A phenylalanine, with a proline, a valine and several glutamates nearby, marks a largely helical site on the target, a bacterial DUF1810 domain-containing protein. The binder is a miniprotein of 80 residues.

Target sequence: MTGDEIPNQRRRAEATDPYRLCRFREAQDTGNTYHLAVAELRAGRKASHWMWVVFPQIAGLVLSAMARTYAISSLHEARAFLEDPILGFRLVESASILTELSGRAAHEIFGQTDAVKLRSSMTLFACAAPGEPVFQRVLDQYFGGVADDATRRLPRPLLPGRRISERSPSP

Starting binder sequence: SYAERLEAAGSRLAANRVLVEIKRSEDPREKLREAAEALIRSGNARAIRHYRAFLDSKRFDYPELYREFSGRLEEALRRA

In silico complex, binder last:
Amino acid sequence: MTGDEIPNQRRRAEATDPYRLCRFREAQDTGNTYHLAVAELRAGRKASHWMWVVFPQIAGLVLSAMARTYAISSLHEARAFLEDPILGFRLVESASILTELSGRAAHEIFGQTDAVKLRSSMTLFACAAPGEPVFQRVLDQYFGGVADDATRRLPRPLLPGRRISERSPSP
Amino acid sequence: SYAERLEAAGSRLAANRVLVEIKRSEDPREKLREAAEALIRSGNARAIRHYRAFLDSKRFDYPELYREFSGRLEEALRRA
């Protein structure tokens, strides 16, 4: 029982994965979740629960426990997500599948609630990597090129926290 | 060739674009094998790192490629 509490293992994990990106990899791999997500995207209809982990959003938009667990804390974390060998590939792949679909609106693929999450997520990653066109292509194709203003404002430098009137997302 | 495009990719995002294209092509397994062999021959460390990361992420999709190339790619990186 005394061997279960090794503080150095927790600190070492934080040093090698400072944003705890492992939470996304573990969630995506549990139950073959990412593979299911790809199949549902190719079919043009999301049918199971994976939005939080495949298309993550900036922190502060939604306050549920799931949203807080899988929220991206900053542009720095979004960039680290894209540089992760597994997560970066998967995000480009899943976004690319959406650009190759035709004839379906985002709410027809995702439902209304998750379509909003897609827009927020693609806005975040377009800000994080402006040289990667795929995220903006999703915004262009499904949202008329209109970014999520709340997501764009959250990465801007001011004191931590929010402007009072602009950061009242509904849970 | 796809290997040449992977070698020309200046970032992980650019390499990911090439790998996504391979995966959506006809007979992606053969193209992935050819790319792995060519990258190992060239010894381009950056391209090999990107390819290995992809192969690790797809080890359940391509278990035979993973078994065949994972160690060879790692060895090629040590020699580069």

All structures and binding changes here are computed rather than measured, and reflect how a prediction model rates each variant's interface. Each round makes substitutions in the parent, the best binder so far, and is judged against it.

## Round 1: N16L/L19S

The starting design has no reliably modelled position on the target, so the partners of its Asn16 and Leu19, both in helix 2, are unknown. What follows when N16L/L19S reverses their polar and nonpolar characters?

Predicted affinity is lower, and the starting design stays the parent. The variant cannot be placed with confidence either, so no contact explains the loss.

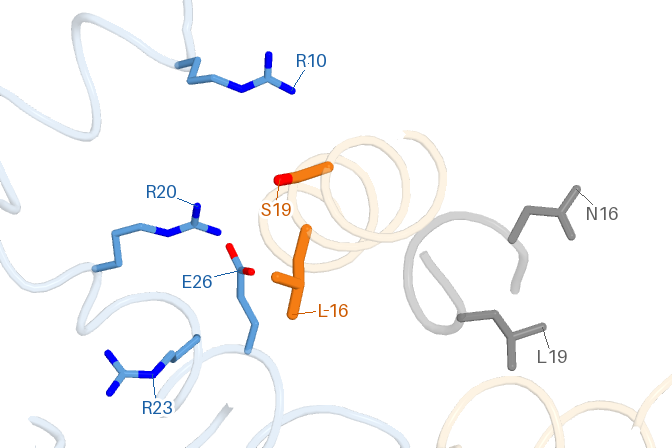
N16L/L19S, with the parent laid onto the variant's pose, shows old side chains in gray, new ones in orange, and target Arg10, Arg20, Arg23 and Glu26 in blue. Here and below, any dashes link polar atoms that lie close in one sampled model; some don't hold up in repeat predictions, and the text doesn't count them.

## Round 2: L13N/R24Y

Binder Leu13 and Arg24, also in helix 2, have no known partners. How does L13N/R24Y fare, making one polar and the other aromatic?

The pair is predicted to weaken binding. Its placement remains uncertain, and neither substitution can be singled out.

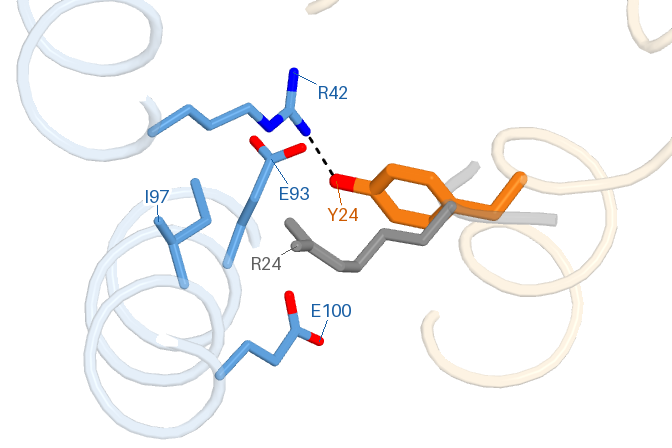
R24Y is shown with target Arg42, Glu93, Ile97 and Glu100.

## Round 3: N16L

What does N16L do alone, replacing the binder's amide, whose contacts are unknown, with a hydrocarbon of similar size?

It gives a predicted loss, again without a dependable pose. Leucine is thus disfavored here even with binder Leu19 intact, though the structural cause is unclear.

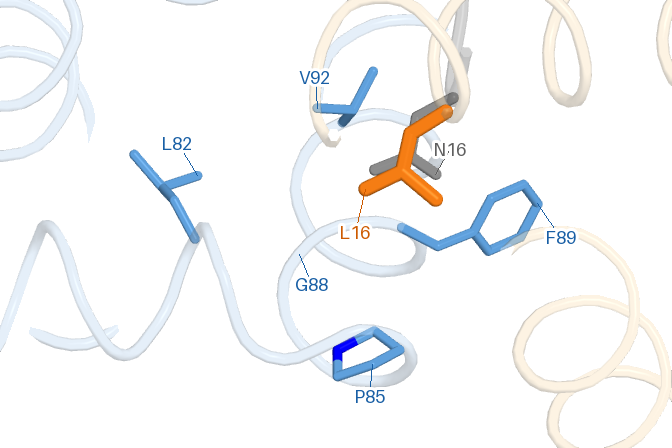
N16L appears beside target Leu82, Pro85, Gly88, Phe89 and Val92.

## Round 4: L13H/F54V

L13H/F54V puts a polar ring in binder helix 2 and removes an aromatic one from helix 4, at positions with no assignable contacts. Which way does the prediction move?

It moves toward weaker binding. Losing hydrophobic bulk might disturb the binder's own packing, but there is no trustworthy complex to check that against.

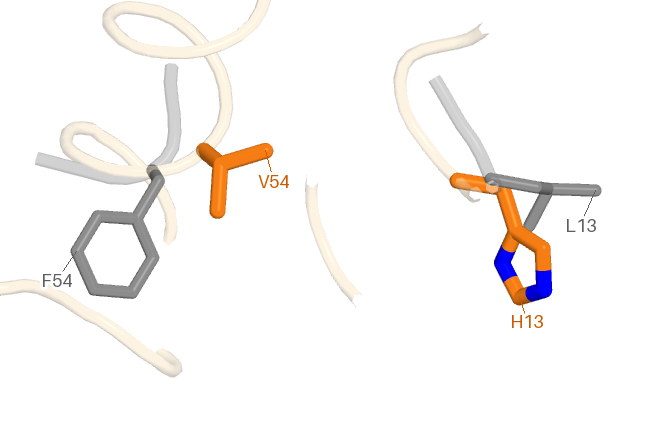
L13H/F54V is shown with the parent laid onto the variant's pose and no target residue near enough to draw.

## Round 5: K23L/R24S

Lys23 and Arg24 are adjacent positive residues in binder helix 2, with undefined partners. What comes of removing both charges with K23L/R24S?

The change is predicted to strengthen binding, and this variant becomes the parent. The binder now takes a definite position, with Leu23 against target Phe89 and Ser24 hydrogen bonded to target Glu100. Leucine plausibly suits the aromatic ring better than lysine, while serine offers the carboxylate a compact donor. Their separate contributions are unknown.

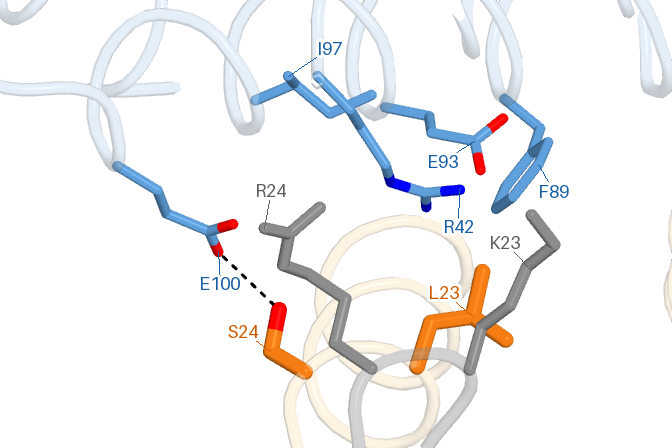
K23L/R24S is drawn with target Arg42, Phe89, Glu93, Ile97 and Glu100.

## Round 6: A53R/K58Y

In binder helix 4, Ala53 rests on target Pro85. Binder Lys58 lies along target Phe89 and forms a salt bridge with Glu93, though it also nears the like charge of target Arg42. What is the effect of A53R/K58Y?

The predicted loss is large, and the binder no longer has a clear pose. Tyrosine cannot keep the salt bridge, and arginine may crowd the proline. Either could be responsible.

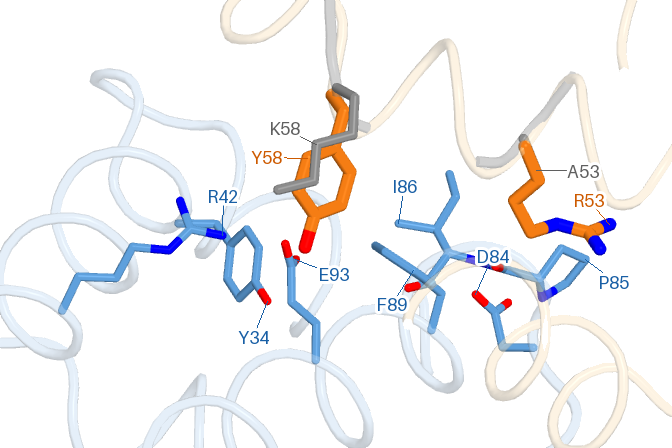
A53R/K58Y is laid onto the parent's pose near target Arg42, Pro85, Phe89 and Glu93.

## Round 7: A53Y/K58R

A53Y/K58R places a ring where binder Ala53 meets target Pro85, and keeps a positive charge where Lys58 meets target Phe89 and Glu93. How does it compare with the parent?

Predicted affinity is far lower, and the placement is unreliable. Keeping the charge is not enough in this pair, perhaps because tyrosine is too bulky or because arginine fits differently from lysine.

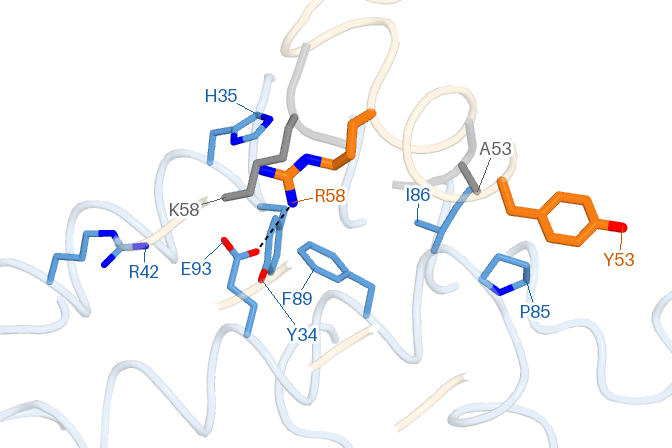
A53Y/K58R appears with target Tyr34, His35, Pro85, Phe89 and Glu93.

## Round 8: D61M

Asp61, in binder helix 4, only grazes target His35. What happens when D61M replaces its carboxylate with a longer, nonpolar chain?

This single substitution is predicted to weaken binding greatly, leaving no well-defined complex. So faint a contact does not explain the size of the effect, although the negative charge may matter near target His35 and Arg42.

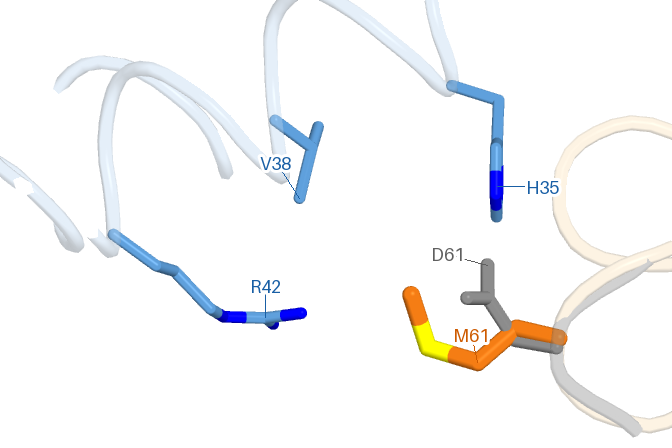
D61M is laid onto the parent's pose beside target His35, Val38 and Arg42.

## Round 9: V20N

Val20, in binder helix 2, nestles against target Phe89, Val92 and Glu93. What does V20N do, changing polarity much more than size?

A large predicted loss follows, and the pose becomes uncertain. An amide in this largely nonpolar spot probably gives up its contact with water without finding hydrogen bonds in return.

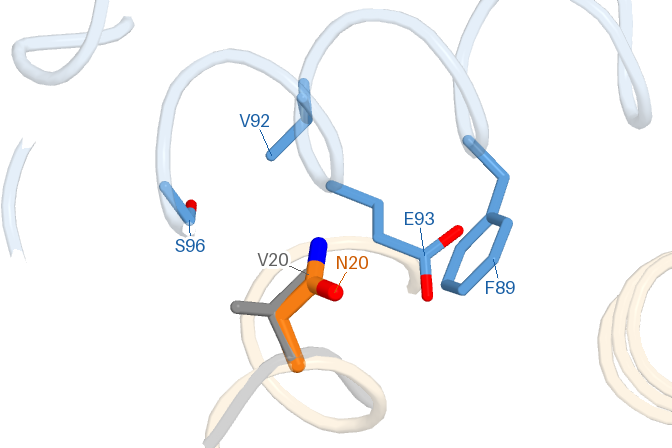
V20N is shown among target Phe89, Val92, Glu93 and Ser96.

## Round 10: V20K/A53E

V20K/A53E introduces charges where binder Val20 touches target Phe89, Val92 and Glu93, and where binder Ala53 touches target Pro85. What is the result?

Predicted affinity falls steeply, with no dependable placement. Round 9 makes the loss of valine a likely cause, so this pair says little about glutamate at binder position 53.

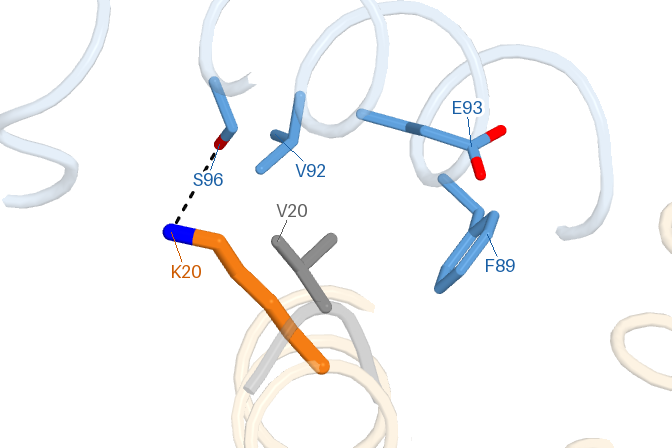
V20K is drawn with target Phe89, Val92, Glu93 and Ser96.

## Round 11: R12E/K58L

Arg12, in binder helix 2, hydrogen bonds to the backbone of target Glu83 and leans on that residue and Pro85. Binder Lys58 contacts target Phe89 and Glu93. How does R12E/K58L fare?

Binding is predicted to be much weaker, and the model cannot settle on a pose. Glutamate cannot donate arginine's hydrogen bond and may repel target Glu83, while leucine cannot form lysine's salt bridge. Both could contribute.

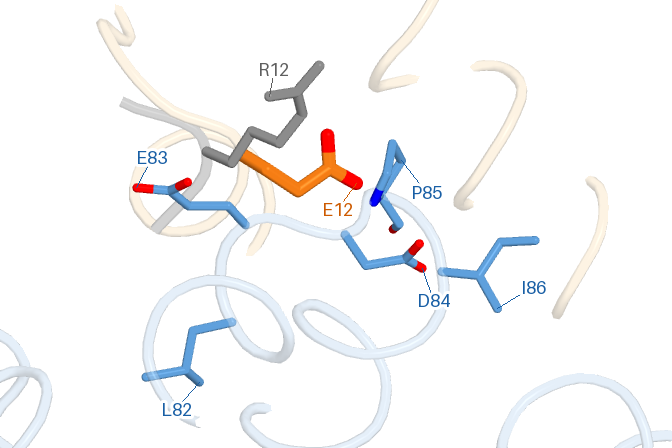
R12E is laid onto the parent's pose near target Leu82, Glu83, Asp84, Pro85 and Ile86.

## Round 12: A53D/F60Q

In binder helix 4, Ala53 sits against target Pro85 and Phe60 against target Asn32. What follows when A53D/F60Q makes both polar?

The predicted gain is large, and the variant becomes the parent. Asp53 stays against target Pro85, while Gln60 hydrogen bonds to target Asn32 and His35 and rests on the histidine. Binder Leu19 and Leu23 lose contact with target Phe89, as does binder His50 with Pro85. An amide probably suits the polar patch better than a phenyl ring, but neither substitution is tested alone.

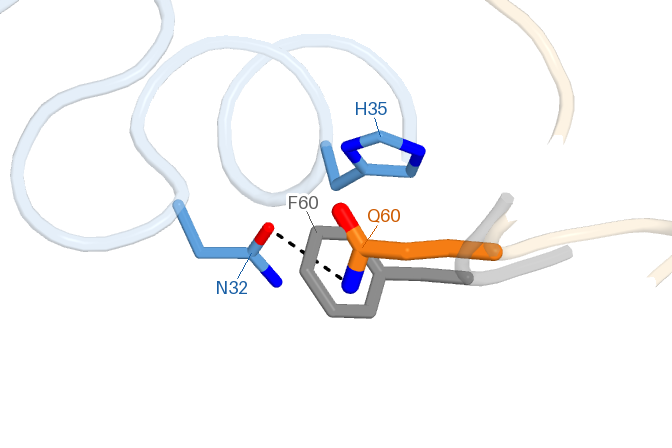
F60Q appears beside target Asn32 and His35.

## Round 13: V20M

Binder Val20 still meets target Phe89, Val92 and Glu93. What does V20M bring, with a side chain that is longer but still nonpolar?

Predicted affinity is much lower. Met20 touches target Phe89 and Glu93 but misses Val92. Binder Leu23 regains Phe89, while Gln60 loses its hydrogen bond to target Asn32. Together with the asparagine and lysine variants, this suggests that valine's compact shape matters as well as its hydrophobicity.

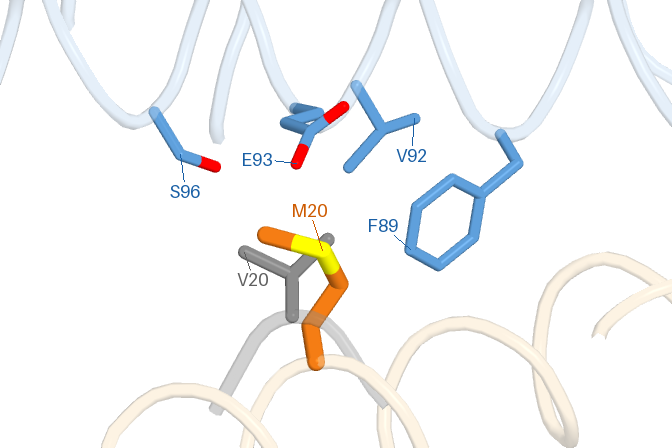
V20M is shown with target Phe89, Val92, Glu93 and Ser96.

## Round 14: L13V/F54Y

Binder Leu13 lies against target Glu132, and binder Phe54 against target Phe89. How does L13V/F54Y do, shortening one and adding a hydroxyl to the other?

It is predicted to weaken binding. Both contacts persist, and Val13 also reaches target Leu82. Binder Arg12 gains a salt bridge to target Glu83, and Arg17 gains packing against target Val92 and Glu132. However, binder Ser24, Lys58 and Gln60 lose their polar links to target Glu100, Glu93 and Asn32, respectively, which may outweigh the additions.

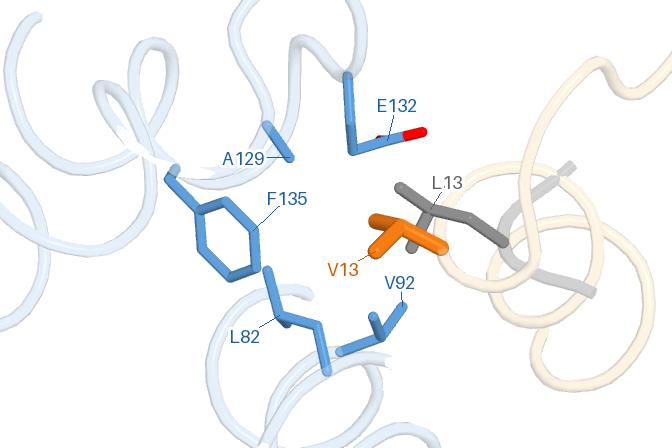
L13V is drawn with target Leu82, Val92, Ala129, Glu132 and Phe135.

## Round 15: S57G

Ser57, in binder helix 4, lightly brushes target His35, Phe89 and Arg90. What happens when S57G removes its side chain?

Predicted affinity is higher, and S57G is carried forward. Gly57 makes only glancing contact with target Ile86, but binder Leu23 returns to target Phe89. Glycine usually costs helix stability, so the benefit may come from giving the surfaces room to settle together.

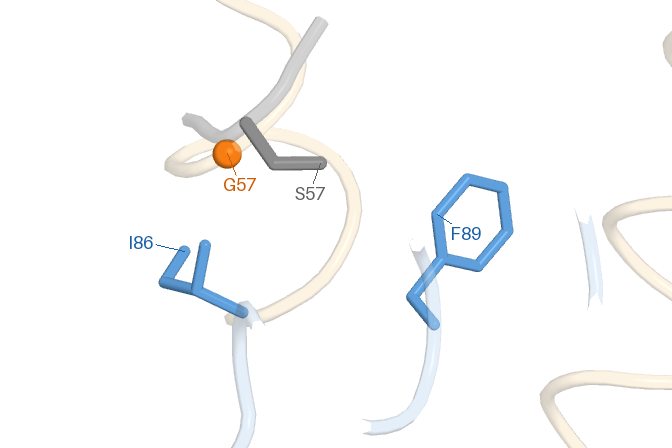
S57G appears next to target Ile86 and Phe89.

## Round 16: R17N/Q60L

Arg17, in binder helix 2, forms a salt bridge with target Glu132, and in this parent Gln60 rests on target His35. What is the effect of R17N/Q60L?

The outcome is a predicted loss. Asn17 hydrogen bonds to target Glu132, while Leu60 scarcely reaches target Asn32 and His35. Trading a charge pair for a neutral bond, loosening the histidine contact, or both could account for it.

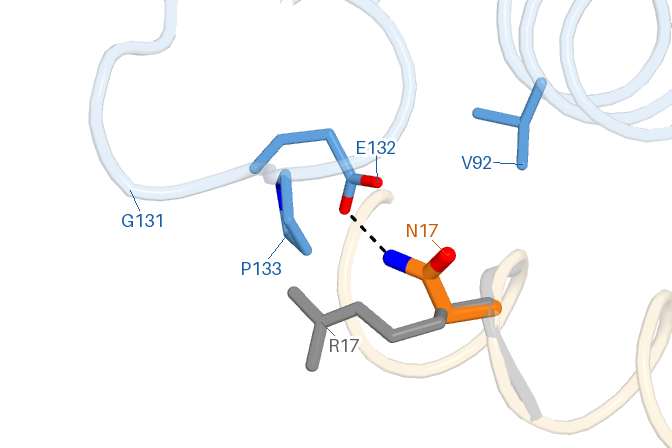
R17N is shown with target Val92, Gly131, Glu132 and Pro133.

## Round 17: R12M/N16W

Binder Arg12 bonds to the backbone of target Glu83 and lies against it and Pro85, while binder Asn16 touches target Phe89. How does the more hydrophobic R12M/N16W compare?

It is predicted to weaken binding sharply. Trp16 spreads over target Pro85, Gly88 and Phe89, and binder Arg17 adds packing with target Glu132 and Pro133. Met12, however, retains only its packing against Glu83, and binder Gln60 leaves target His35. The added nonpolar contact apparently fails to offset these losses, though tryptophan may itself be a burden.

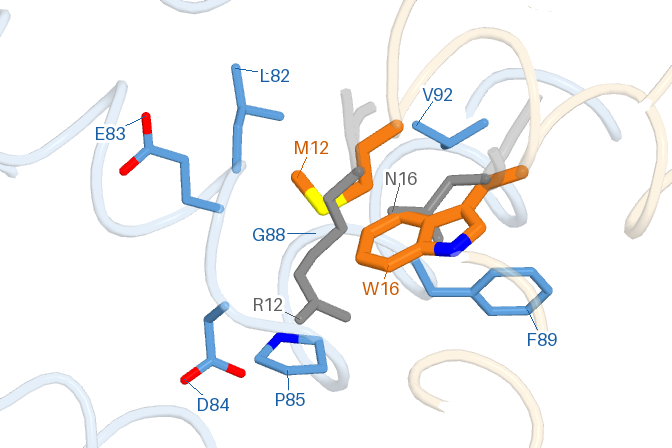
R12M/N16W is drawn with target Glu83, Pro85, Gly88, Phe89 and Val92.

## Round 18: N16W/R17H

With binder Asn16 on target Phe89 and binder Arg17 paired with target Glu132, what comes of placing rings at both positions through N16W/R17H?

Predicted affinity is lower. Trp16 covers target Pro85, Gly88, Phe89 and Val92, and His17 touches and hydrogen bonds to Glu132. Other contacts appear, including hydrogen bonds from binder Gly57 and Gln60, but binder Arg12, Val20 and Lys58 lose their packing with target Pro85, Val92 and Phe89, respectively. Tryptophan may displace these neighbors, although the missing salt bridge could also matter.

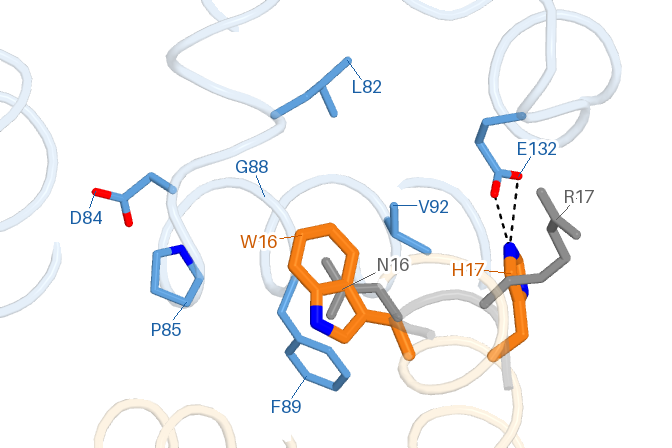
N16W/R17H appears with target Pro85, Gly88, Phe89, Val92 and Glu132.

## What the predictions favor

The best design overall is the round 15 variant, carrying K23L/R24S/A53D/S57G/F60Q. Its interface is confidently modelled, and its predicted affinity is far higher than that of the starting design.

Final binder sequence: SYAERLEAAGSRLAANRVLVEILSSEDPREKLREAAEALIRSGNARAIRHYRDFLDGKRQDYPELYREFSGRLEEALRRA

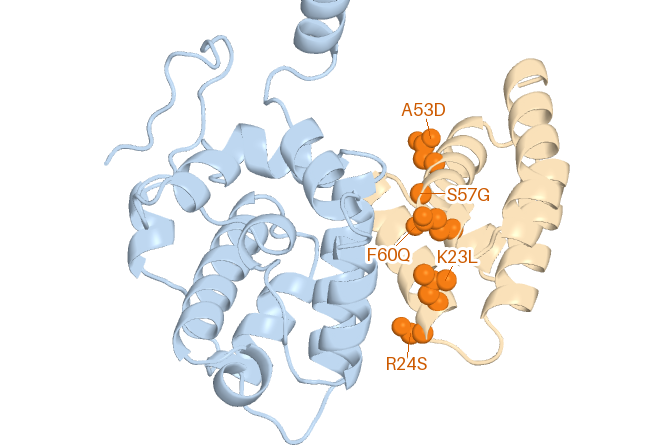
The whole final complex shows the target in pale blue and the binder in pale orange, with side chains that differ from the start as orange spheres.

The predictions favor a binder whose helices 2 and 4 surround target Phe89, using Asn16, Val20, Leu23, Phe54 and Lys58. The clearest preference is for a compact, nonpolar side chain at binder position 20, where asparagine and methionine each bring a large predicted loss. Every variant that replaces Asn16 with leucine or tryptophan also ranks lower, while glycine is preferred to serine at position 57.

Around that center, the favored binder meets the target's glutamates with donors and positive charges: Arg12 at the backbone of Glu83, Arg17 at Glu132, Ser24 at Glu100 and Lys58 at Glu93. It also sets a short Asp53 against target Pro85, and polar Gln60 and Asp61 against target His35, to which Asp61 now hydrogen bonds. Except for Asp61, these preferences rest on paired substitutions and are less certain individually.

The predictions argue against making these polar positions hydrophobic, and against adding bulk near target Phe89 at the expense of existing packing, salt bridges and hydrogen bonds.